Recognition of a strand edge and sheet face by a minibinder

An exposed strand edge offers backbone hydrogen bonds, but a partner must also accommodate the greasy and charged side chains around it, paying for the water it strips from polar groups. This was the problem posed by a histidine kinase/HSP90-like ATPase domain-containing protein from the Parcubacteria group. All structures here were computed, and every verdict on binding was a prediction drawn from a modelled interface, not a measurement.

Target sequence: MDHLLADCLRQFDENLSYLLTAVVGEIGNNSFDHNLGNWRDVAGIYFVADLTARKILISDRGQGIFATIKRVRPEIKNDIEAIRIAFTERISGRAPEQRGNGLKFVKKIFEQQGWQLNFGSGQAVCHIESELTSFANQKKEIRGIIALIKF

Starting 73-residue binder: MRIIRAFFFDEDGERYVLTPGGIKRVPKGEPISDYFSVDPSPDSSEPDDFIIRLLEIRDDPWSRQILEFLRSI

Modelled complex:
Amino acid sequence: MDHLLADCLRQFDENLSYLLTAVVGEIGNNSFDHNLGNWRDVAGIYFVADLTARKILISDRGQGIFATIKRVRPEIKNDIEAIRIAFTERISGRAPEQRGNGLKFVKKIFEQQGWQLNFGSGQAVCHIESELTSFANQKKEIRGIIALIKF
Amino acid sequence: MRIIRAFFFDEDGERYVLTPGGIKRVPKGEPISDYFSVDPSPDSSEPDDFIIRLLEIRDDPWSRQILEFLRSI
């Protein structure tokens, strides 16, 4: 992350640079969080930031959003329920030291900044564009997550 | 000049970084930060979607899954 921030500061103002780095960190943190119990089972990070084109790709081959959310919301039945909860609900409010849902913060920033996100996991996609968020199913199942940012 | 930062850790635990000389494997036990460059710009004649190009070069099942996703959106 320090390298990404430094790269951003060469091209963009401080506000954009810090916000972009923060949301990339939240997306990557959810994908690579050792405390979710699957880091050892799946190691795999694909990260490409093309700051000239203002596009960032993040992917992992972890257990994905459904498995992550099911641990705190065991009643969910499918990927689209899980991804909707991850982006819209506060799911870590049981303890004071938990800072809340990182993807909810991501949704807030993308809507405020007018950035575009396509975030896929399992058979669900979250799309943020033109300050609006929508959720849809897709045919092909994604192992882990794939996120494309256009800012 | 194009500013691109790229790295990936594959499922077998191998680590790779994009450098001006191309994609380099980071030897086991070495810090990945030693292999980052300040400006890992690829050829300035690259097409608009350098991300797609990198995925096509790798041509593994993971990269193909990503490409399928990108084409669907």
């Amino acid at each position: 992350m320090d390298h990404l921030l430094a790269d951003c500061l060469r091209q963009f103002d401080e506000n954009l640079s810090y916000l972009l780095t923060a949301v990339v960190g939240e997306i990557g943190n959810n994908s690579f969080d050792h405390n979710l119990g699957n880091w050892r089972d799946v190691a795999g990070i694909y990260f490409v930031a093309d700051l000239t084109a203002r596009k960032i790709l993040i992917s992992d081959r972890g257990q994905g959003i459904f498995a992550t959310i099911k641990r705190v919301r065991p009643e969910i039945k499918n990927d689209i329920e899980a991804i909707r909860i991850a982006f819209t609900e506060r799911i870590s409010g049981r303890a004071p030291e938990q800072r809340g849902n990182g993807l909810k913060f991501v949704k807030k920033i993308f809507e405020q900044q007018g950035w575009q996100l396509n975030f896929g996991s399992g058979q669900a996609v979250c799309h943020i564009e033109s300050e609006l968020t929508s959720f849809a199913n897709q045919k092909k199942e994604i192992r882990g997550i794939i996120a494309l940012i256009k800012f | 000049m194009r500013i691109i930062r790229a790295f990936f850790f594959d499922e077998d635990g191998e680590r790779y970084v994009l450098t001006p000389g191309g994609i380099k494997r980071v030897p086991k036990g070495e810090p990945i930060s030693d292999y980052f460059s300040v400006d890992p710009s690829p050829d300035s004649s690259e097409p608009d979607d350098f991300i797609i190009r990198l995925l096509e070069i790798r041509d593994d099942p993971w990269s193909r899954q990503i490409l399928e996703f990108l084409r669907s959106i």

The binder's first strand paired with the target strand spanning Ile45 to Asp50, and its two helices lay across the adjoining sheet. Each mutant carried script-chosen substitutions in the binder and was compared with the parent, the best design up to that point.

The first mutant combined p.Ala6Leu, p.Glu11Asp and p.Ile73Asn. Strand residue Ala6 had touched target Val48, loop residue Glu11 had formed salt bridges with target Arg61 and Arg143, and terminal Ile73 had rested on target Asn118 and Leu148. Computed binding went down. Leu6 made only glancing contact, Asp11 had no steady partner, and Asn73 exchanged packing for a backbone hydrogen bond to target Asn118. The shorter acid may have fallen short of the arginines.

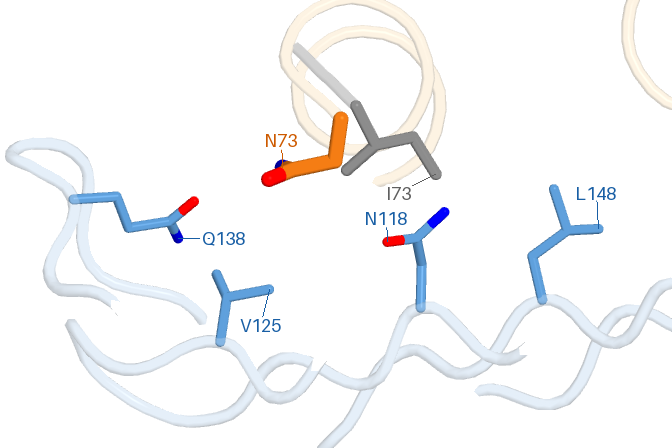
Binder p.Ile73Asn is shown with the old side chain gray, the new one orange, and target residues, including Asn118 and Leu148, blue. Dashes in these pictures mark polar contacts in a single prediction; the discussion ignores those that don't recur across predictions.

The second carried p.Phe7Tyr and p.Gln65Glu. Strand residue Phe7 had met target Phe47 through packing and backbone pairing; Gln65, in the second helix, had touched target Ile142 and Ile146. The modelled interaction became stronger, and this mutant became the parent. Tyr7 kept the old contacts, while Glu65 formed a salt bridge with target Arg61 and hydrogen-bonded to the backbone of target Arg143. Charge pairing plausibly helped, although neither substitution was tested alone.

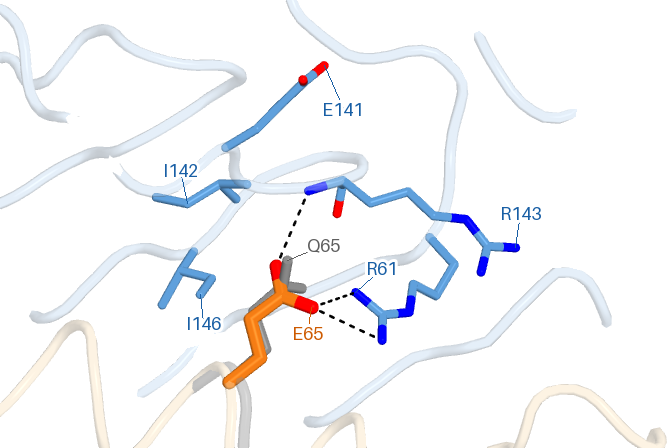
Binder p.Gln65Glu is shown with target Arg61, Ile142 and Arg143.

Next, p.Arg15Gln changed a second-strand residue without steady target contact, and p.Glu65Thr replaced the new partner of target Arg61. The calculation strongly disfavored the pair. Gln15 also had no steady contact, and Thr65 merely grazed target Ile146. Loss of the carboxylate was a likely cause, though an effect of position 15 on the fold remained possible.

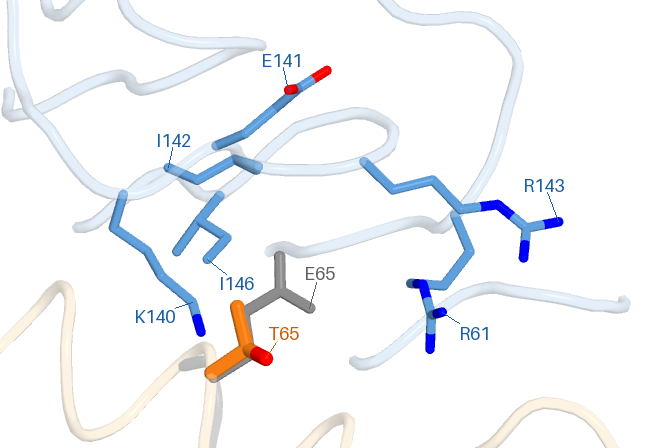
Binder p.Glu65Thr appears with target Arg61, Arg143 and Ile146.

Another mutant joined p.Arg5His, p.Tyr7Asn and p.Asp49Glu. Strand residue Arg5 and loop residue Asp49 had formed salt bridges with target Asp7 and Lys55, respectively, and Tyr7 had lain against target Phe47. Predicted binding fell sharply. The pose shifted and the bridges vanished, with the backbone of His5 pairing with target Phe47 instead of Ala49, and that of Asn7 with target Ile45. The original side chains may have helped set the strand's register.

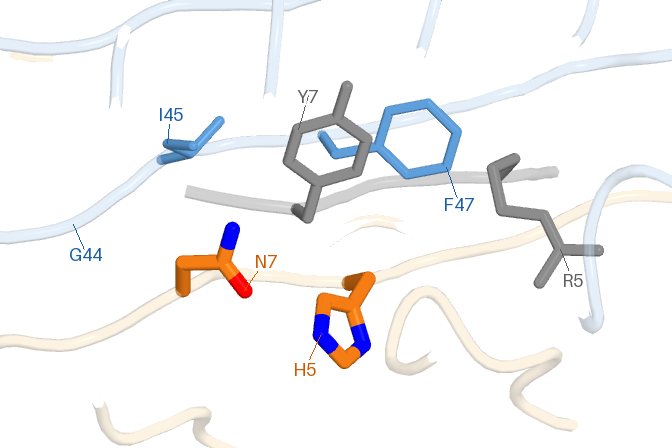
Binder p.Arg5His and p.Tyr7Asn appear with target Ile45 and Phe47, the old binder overlaid on the new pose.

The substitutions p.Glu11Phe, p.Glu65Leu and p.Leu70Phe replaced the acids facing target Arg61 and Arg143 and a second-helix leucine touching target Leu148. The modelled interaction was far weaker. No reliable pose emerged, so contacts could not explain the result; removing charge partners was one possible cause.

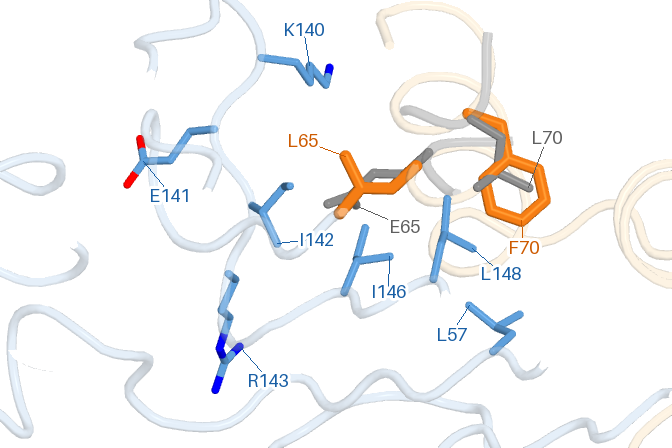
Binder p.Glu65Leu and p.Leu70Phe are drawn with target Arg143, Ile146 and Leu148.

In the sixth mutant, p.Glu11Pro accompanied p.Leu70Phe, altering the partners of target Arg143 and Leu148. Computed binding dropped steeply. Pro11 touched target Val42 but offered no charge, and Phe70 still met target Leu148. The lost salt bridge, a constrained loop or the bulkier ring could each have contributed.

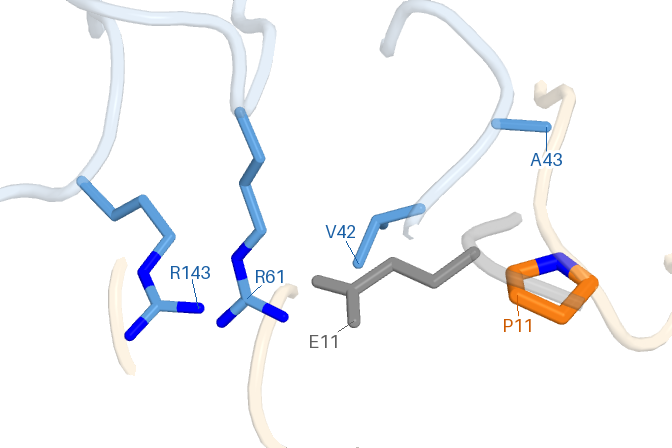
Binder p.Glu11Pro is shown with target Val42, Arg61 and Arg143.

The pair p.Tyr7Trp and p.Glu65Gln enlarged the ring on target Phe47 and neutralized the acid beside target Arg61. It was disfavored by the calculation. Trp7 preserved the tyrosine's contacts; Gln65 packed against target Ile142 and Ile146 and kept the hydrogen bond to target Arg143, but not the salt bridge. An amide seemed an incomplete replacement for the charge.

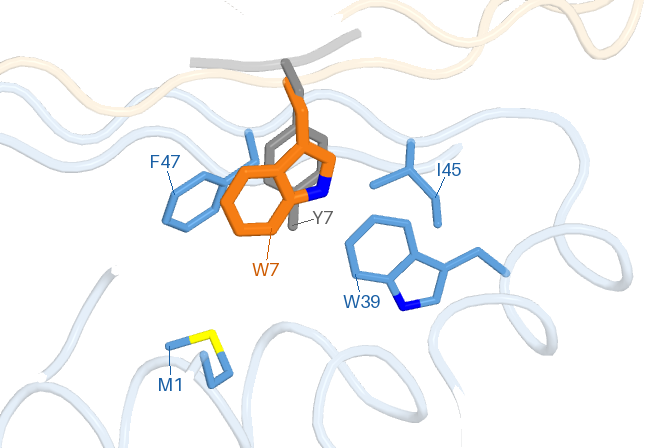
Binder p.Tyr7Trp appears with target Trp39, Ile45 and Phe47.

Then came p.Glu11Lys, p.Leu54Asn and p.Ser72Thr. Glu11 had paired with target Arg143, first-helix Leu54 had touched target Val48, and Ser72 had brushed target Gln138. The modelled interaction weakened greatly. Lys11 found no steady partner, Asn54 hydrogen-bonded to target Tyr46, and Thr72 stayed marginal. Charge reversal and lost hydrophobic packing were both plausible costs.

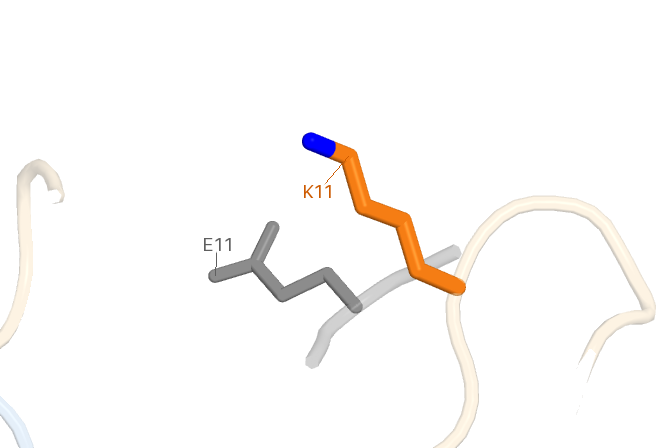
Binder p.Glu11Lys is shown with the old binder overlaid on the new pose and no target residue near enough to draw.

The ninth mutant coupled p.Tyr7Trp, opposite target Phe47, with p.Phe50Pro, at a first-helix position that had scarcely reached target Asp50. Computed binding was much lower. Trp7 added contact with target Trp39 and Pro50 remained peripheral, while binder Ser63 lost its hydrogen bond to target Tyr46. Proline, which lacks a backbone amide hydrogen, may have disturbed the helix.

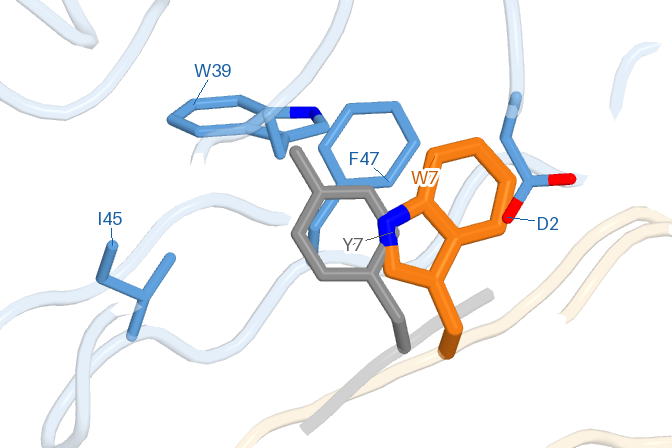
Binder p.Tyr7Trp is drawn with target Asp2, Trp39 and Phe47.

The set p.Arg5Glu, p.Arg15Ile and p.Phe36Trp altered the partner of target Asp7, a residue outside the interface, and a loop ring resting on target His3. The calculation heavily disfavored it. Ile15 stayed unengaged and Trp36 retained its contact. Glu5 kept its backbone pairing but brought negative charge close to target Asp7, suggesting that repulsion had replaced attraction.

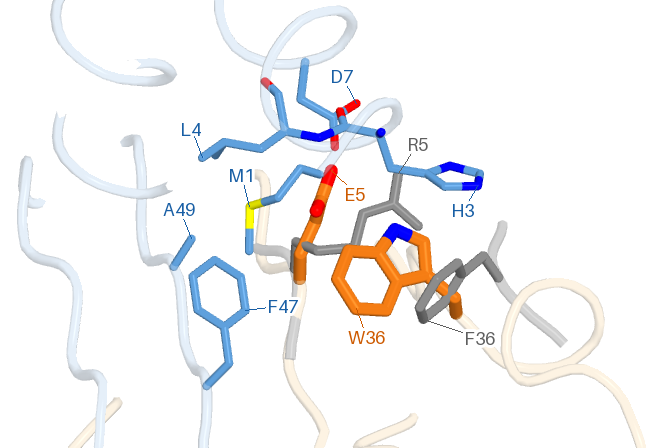
Binder p.Arg5Glu and p.Phe36Trp appear with target His3, Leu4 and Asp7.

With p.Phe9Asn and p.Glu11Arg, the changes fell on a strand residue packed against target Ile45 and the acid paired with target Arg143. Predicted binding declined markedly. Asn9 hydrogen-bonded to the target backbone at Val42, Gly44 and Ile45, and Arg11 had no stable contact. The new bonds apparently could not repay the lost aromatic packing and ion pair.

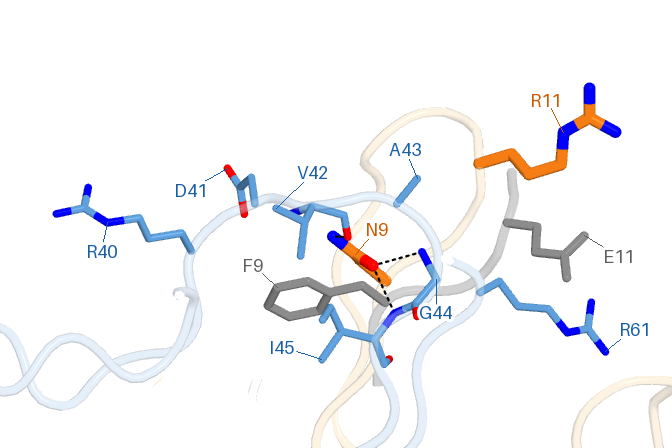
Binder p.Phe9Asn and p.Glu11Arg are shown with target Val42, Ile45 and Arg61.

The twelfth mutant contained p.Asp39Pro, p.Ile66Ala and p.Phe69Asn. Loop residue Asp39 had grazed target Arg10. From the second helix, Ile66 had covered target Tyr46, Leu57, Ser59 and Ile146, and Phe69 a patch including target Gly120, Val125 and Ile142. The modelled interaction became much weaker. Pro39 had no steady contact, Ala66 hardly reached the sheet, and Asn69 kept only part of the packing while hydrogen-bonding to target Lys140. Less nonpolar surface was probably buried.

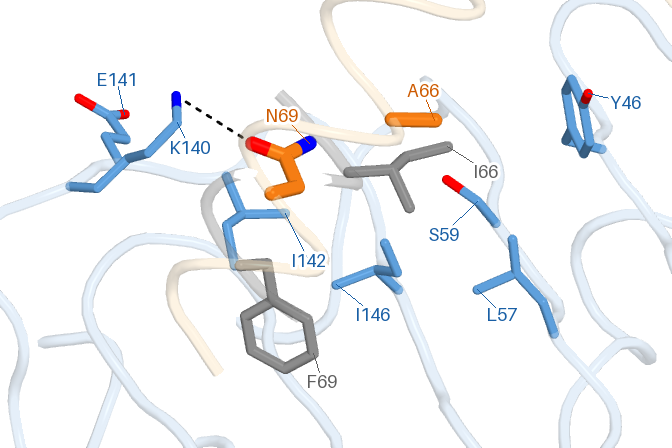
Binder p.Phe69Asn and p.Ile66Ala appear with target Tyr46, Leu57, Lys140 and Ile146.

Next were p.Pro47Phe, p.Trp62Phe and p.Glu68Asp. Loop residue Pro47 had lacked steady contact. In the second helix, Trp62 had covered target Gly44 to Tyr46 and Ser59 to Arg61, hydrogen-bonding to that serine, and Glu68 had paired with target Lys140. Computed binding went up, and all three passed into the new parent. Binder Phe47 made no steady contact, Phe62 covered the same patch without the hydrogen bond, and Asp68 kept the salt bridge. Elsewhere, binder Asp39 gained a bridge to target Arg10 and binder Phe50 reached target Val48, while Glu11 lost its bridge to target Arg143. Subtle reseating may have helped, but no single substitution could be credited.

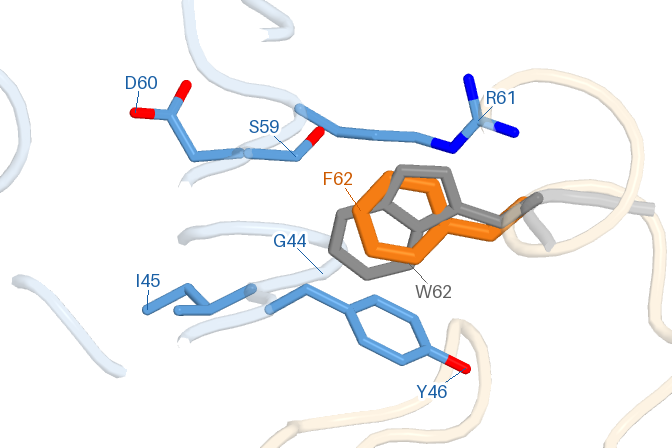
Binder p.Trp62Phe is drawn with target Tyr46, Ser59 and Arg61.

On this parent, p.Ala6Glu and p.Leu54Phe changed residues touching target Val48 and Tyr46, respectively. The mutant was strongly disfavored by the calculation. Both new side chains contacted target Tyr46, Glu6 with a hydrogen bond, but binder Asp49 lost its bridge to target Lys55. Placing a carboxylate amid nonpolar groups may have been costly.

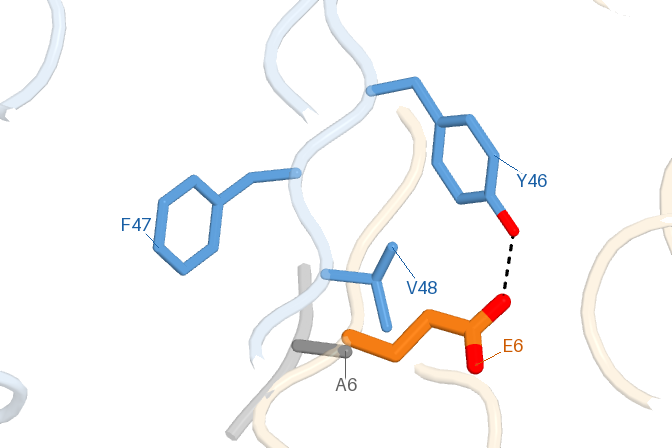
Binder p.Ala6Glu appears with target Tyr46, Phe47 and Val48.

The fifteenth mutant comprised p.Ile4His, p.Phe62Asn and p.Ser63Asn. Ile4 had touched target Asp50, Phe62 had covered the patch around target Ser59, and Ser63 had hydrogen-bonded to target Tyr46. Computed binding fell a long way. In a shifted pose, His4 made little contact and Asn62 held only target Arg61, although Asn63 preserved the hydrogen bond. The helix probably depended on an aromatic anchor at position 62.

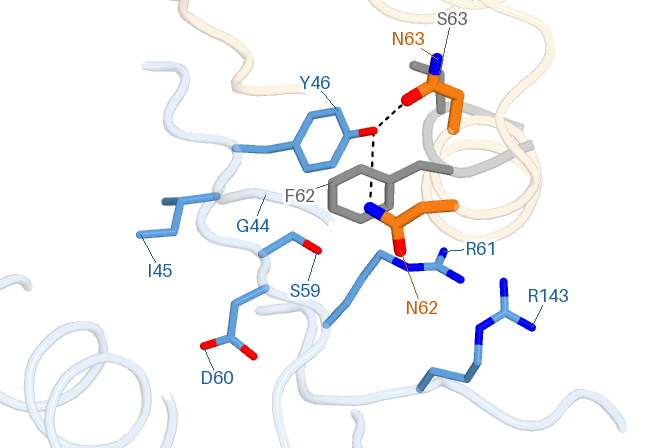
Binder p.Phe62Asn and p.Ser63Asn are shown with target Tyr46, Ser59 and Arg61.

The combination p.Glu11Gln, p.Ile51Tyr and p.Glu65Leu replaced the acids paired with target Arg61 and a first-helix residue lying on target Val48, Lys55 and Leu57. A far weaker modelled interaction followed. Gln11 only brushed the target, Tyr51 no longer packed against target Lys55, and Leu65 touched target Ile142. Leaving the arginine without these countercharges likely contributed.

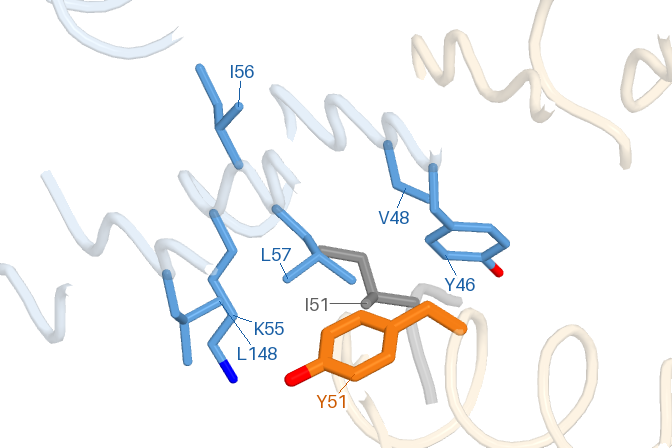
Binder p.Ile51Tyr is drawn with target Val48, Lys55 and Leu57.

Another mutant brought p.Tyr7Phe, p.Asp49Arg and p.Glu65Gln to the respective partners of target Phe47, Lys55 and Arg61. Predicted binding dropped sharply. Phe7 kept its contacts and added target Phe32, Arg49 had no steady partner, and Gln65 held target Arg61 by a hydrogen bond. The loss of salt bridges offered a reasonable explanation.

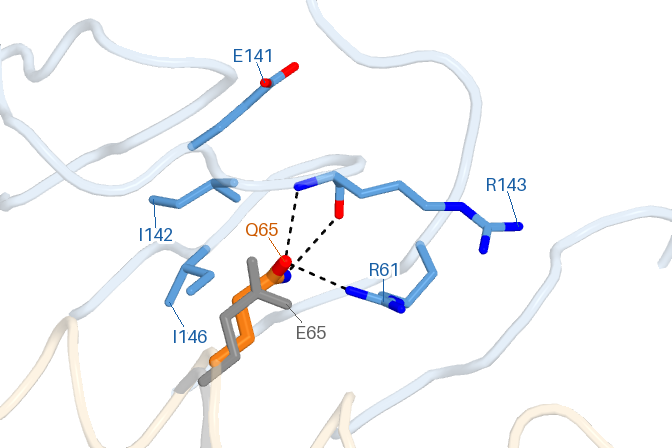
Binder p.Glu65Gln appears with target Arg61, Ile142 and Arg143.

The substitutions p.Tyr7Val, p.Glu11Val and p.Asp39Asn replaced the ring on target Phe47 and the acids paired with target Arg61 and Arg10. The calculation disfavored them by a wide margin. Val7 retained only backbone pairing, Val11 made glancing contact, and Asn39 disengaged. Backbone pairing apparently could not make up for the missing side-chain interactions.

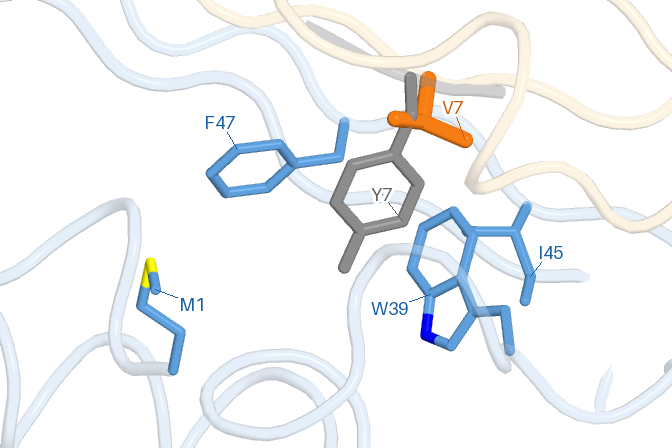
Binder p.Tyr7Val is shown with target Trp39, Ile45 and Phe47.

The nineteenth mutant carried p.Ile3Val, p.Tyr7Trp and p.Glu11Gln. Ile3 had touched target Gln11 and Leu51, its backbone bonding to target Leu51 and Thr52; Tyr7 had paired with target Phe47, and Glu11 with target Arg61. The modelled interaction weakened greatly. Val3 and Trp7 kept their packing but lost their backbone hydrogen bonds, and binder Gln11 rested on target Ala43. The strand pairing seemed to have loosened.

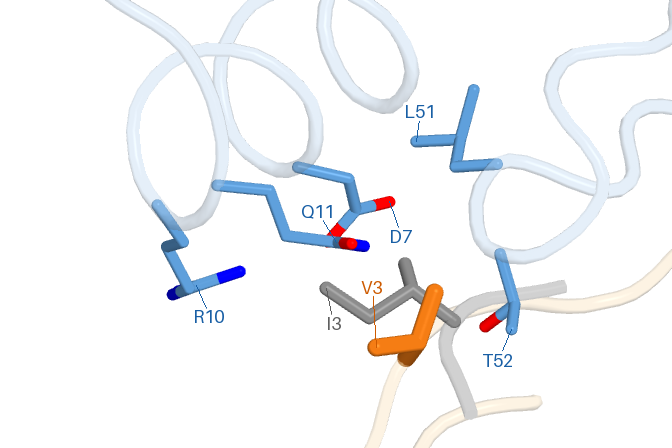
Binder p.Ile3Val appears with target Gln11, Leu51 and Thr52.

The best design overall was the thirteenth mutant, which carried p.Phe7Tyr, p.Pro47Phe, p.Trp62Phe, p.Gln65Glu and p.Glu68Asp. Its predicted binding was far stronger than that of the starting design, and its interface was modelled with confidence.

Final binder sequence: MRIIRAYFFDEDGERYVLTPGGIKRVPKGEPISDYFSVDPSPDSSEFDDFIIRLLEIRDDPFSREILDFLRSI

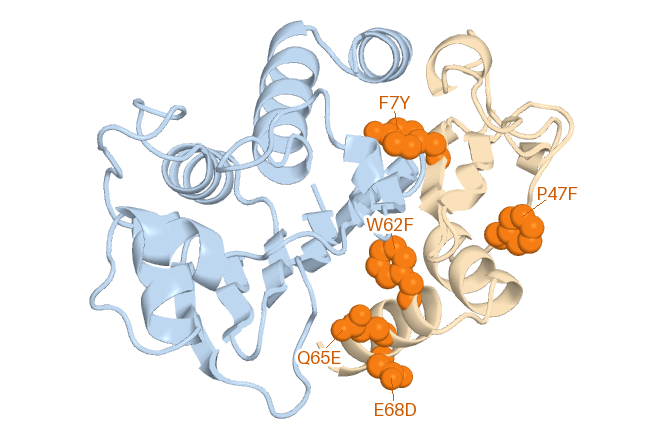
The whole final complex is shown with the target pale blue, the binder pale orange, and side chains that differ from the start as orange spheres.

The predictions favored a binder whose backbone at positions 3, 5, 7 and 9 paired in register with target Leu51, Ala49, Phe47 and Ile45, with a small residue at 6 and aromatic rings at 7 and 9. Across the sheet they favored nonpolar side chains at binder positions 51, 54, 66, 69, 70 and 73, and a ring at 62. Around this core they favored complementary charges: binder Glu11 and Glu65 at target Arg61, Arg5 at target Asp7, and aspartates at 39, 49 and 68 facing target Arg10, Lys55 and Lys140.

The calculation disfavored mutants that neutralized or reversed such charges, exchanged large packing residues for small or polar ones, enlarged position 6, placed tryptophan at 7, or introduced proline. Because substitutions always came in groups, each of these preferences remained an inference about the individual position.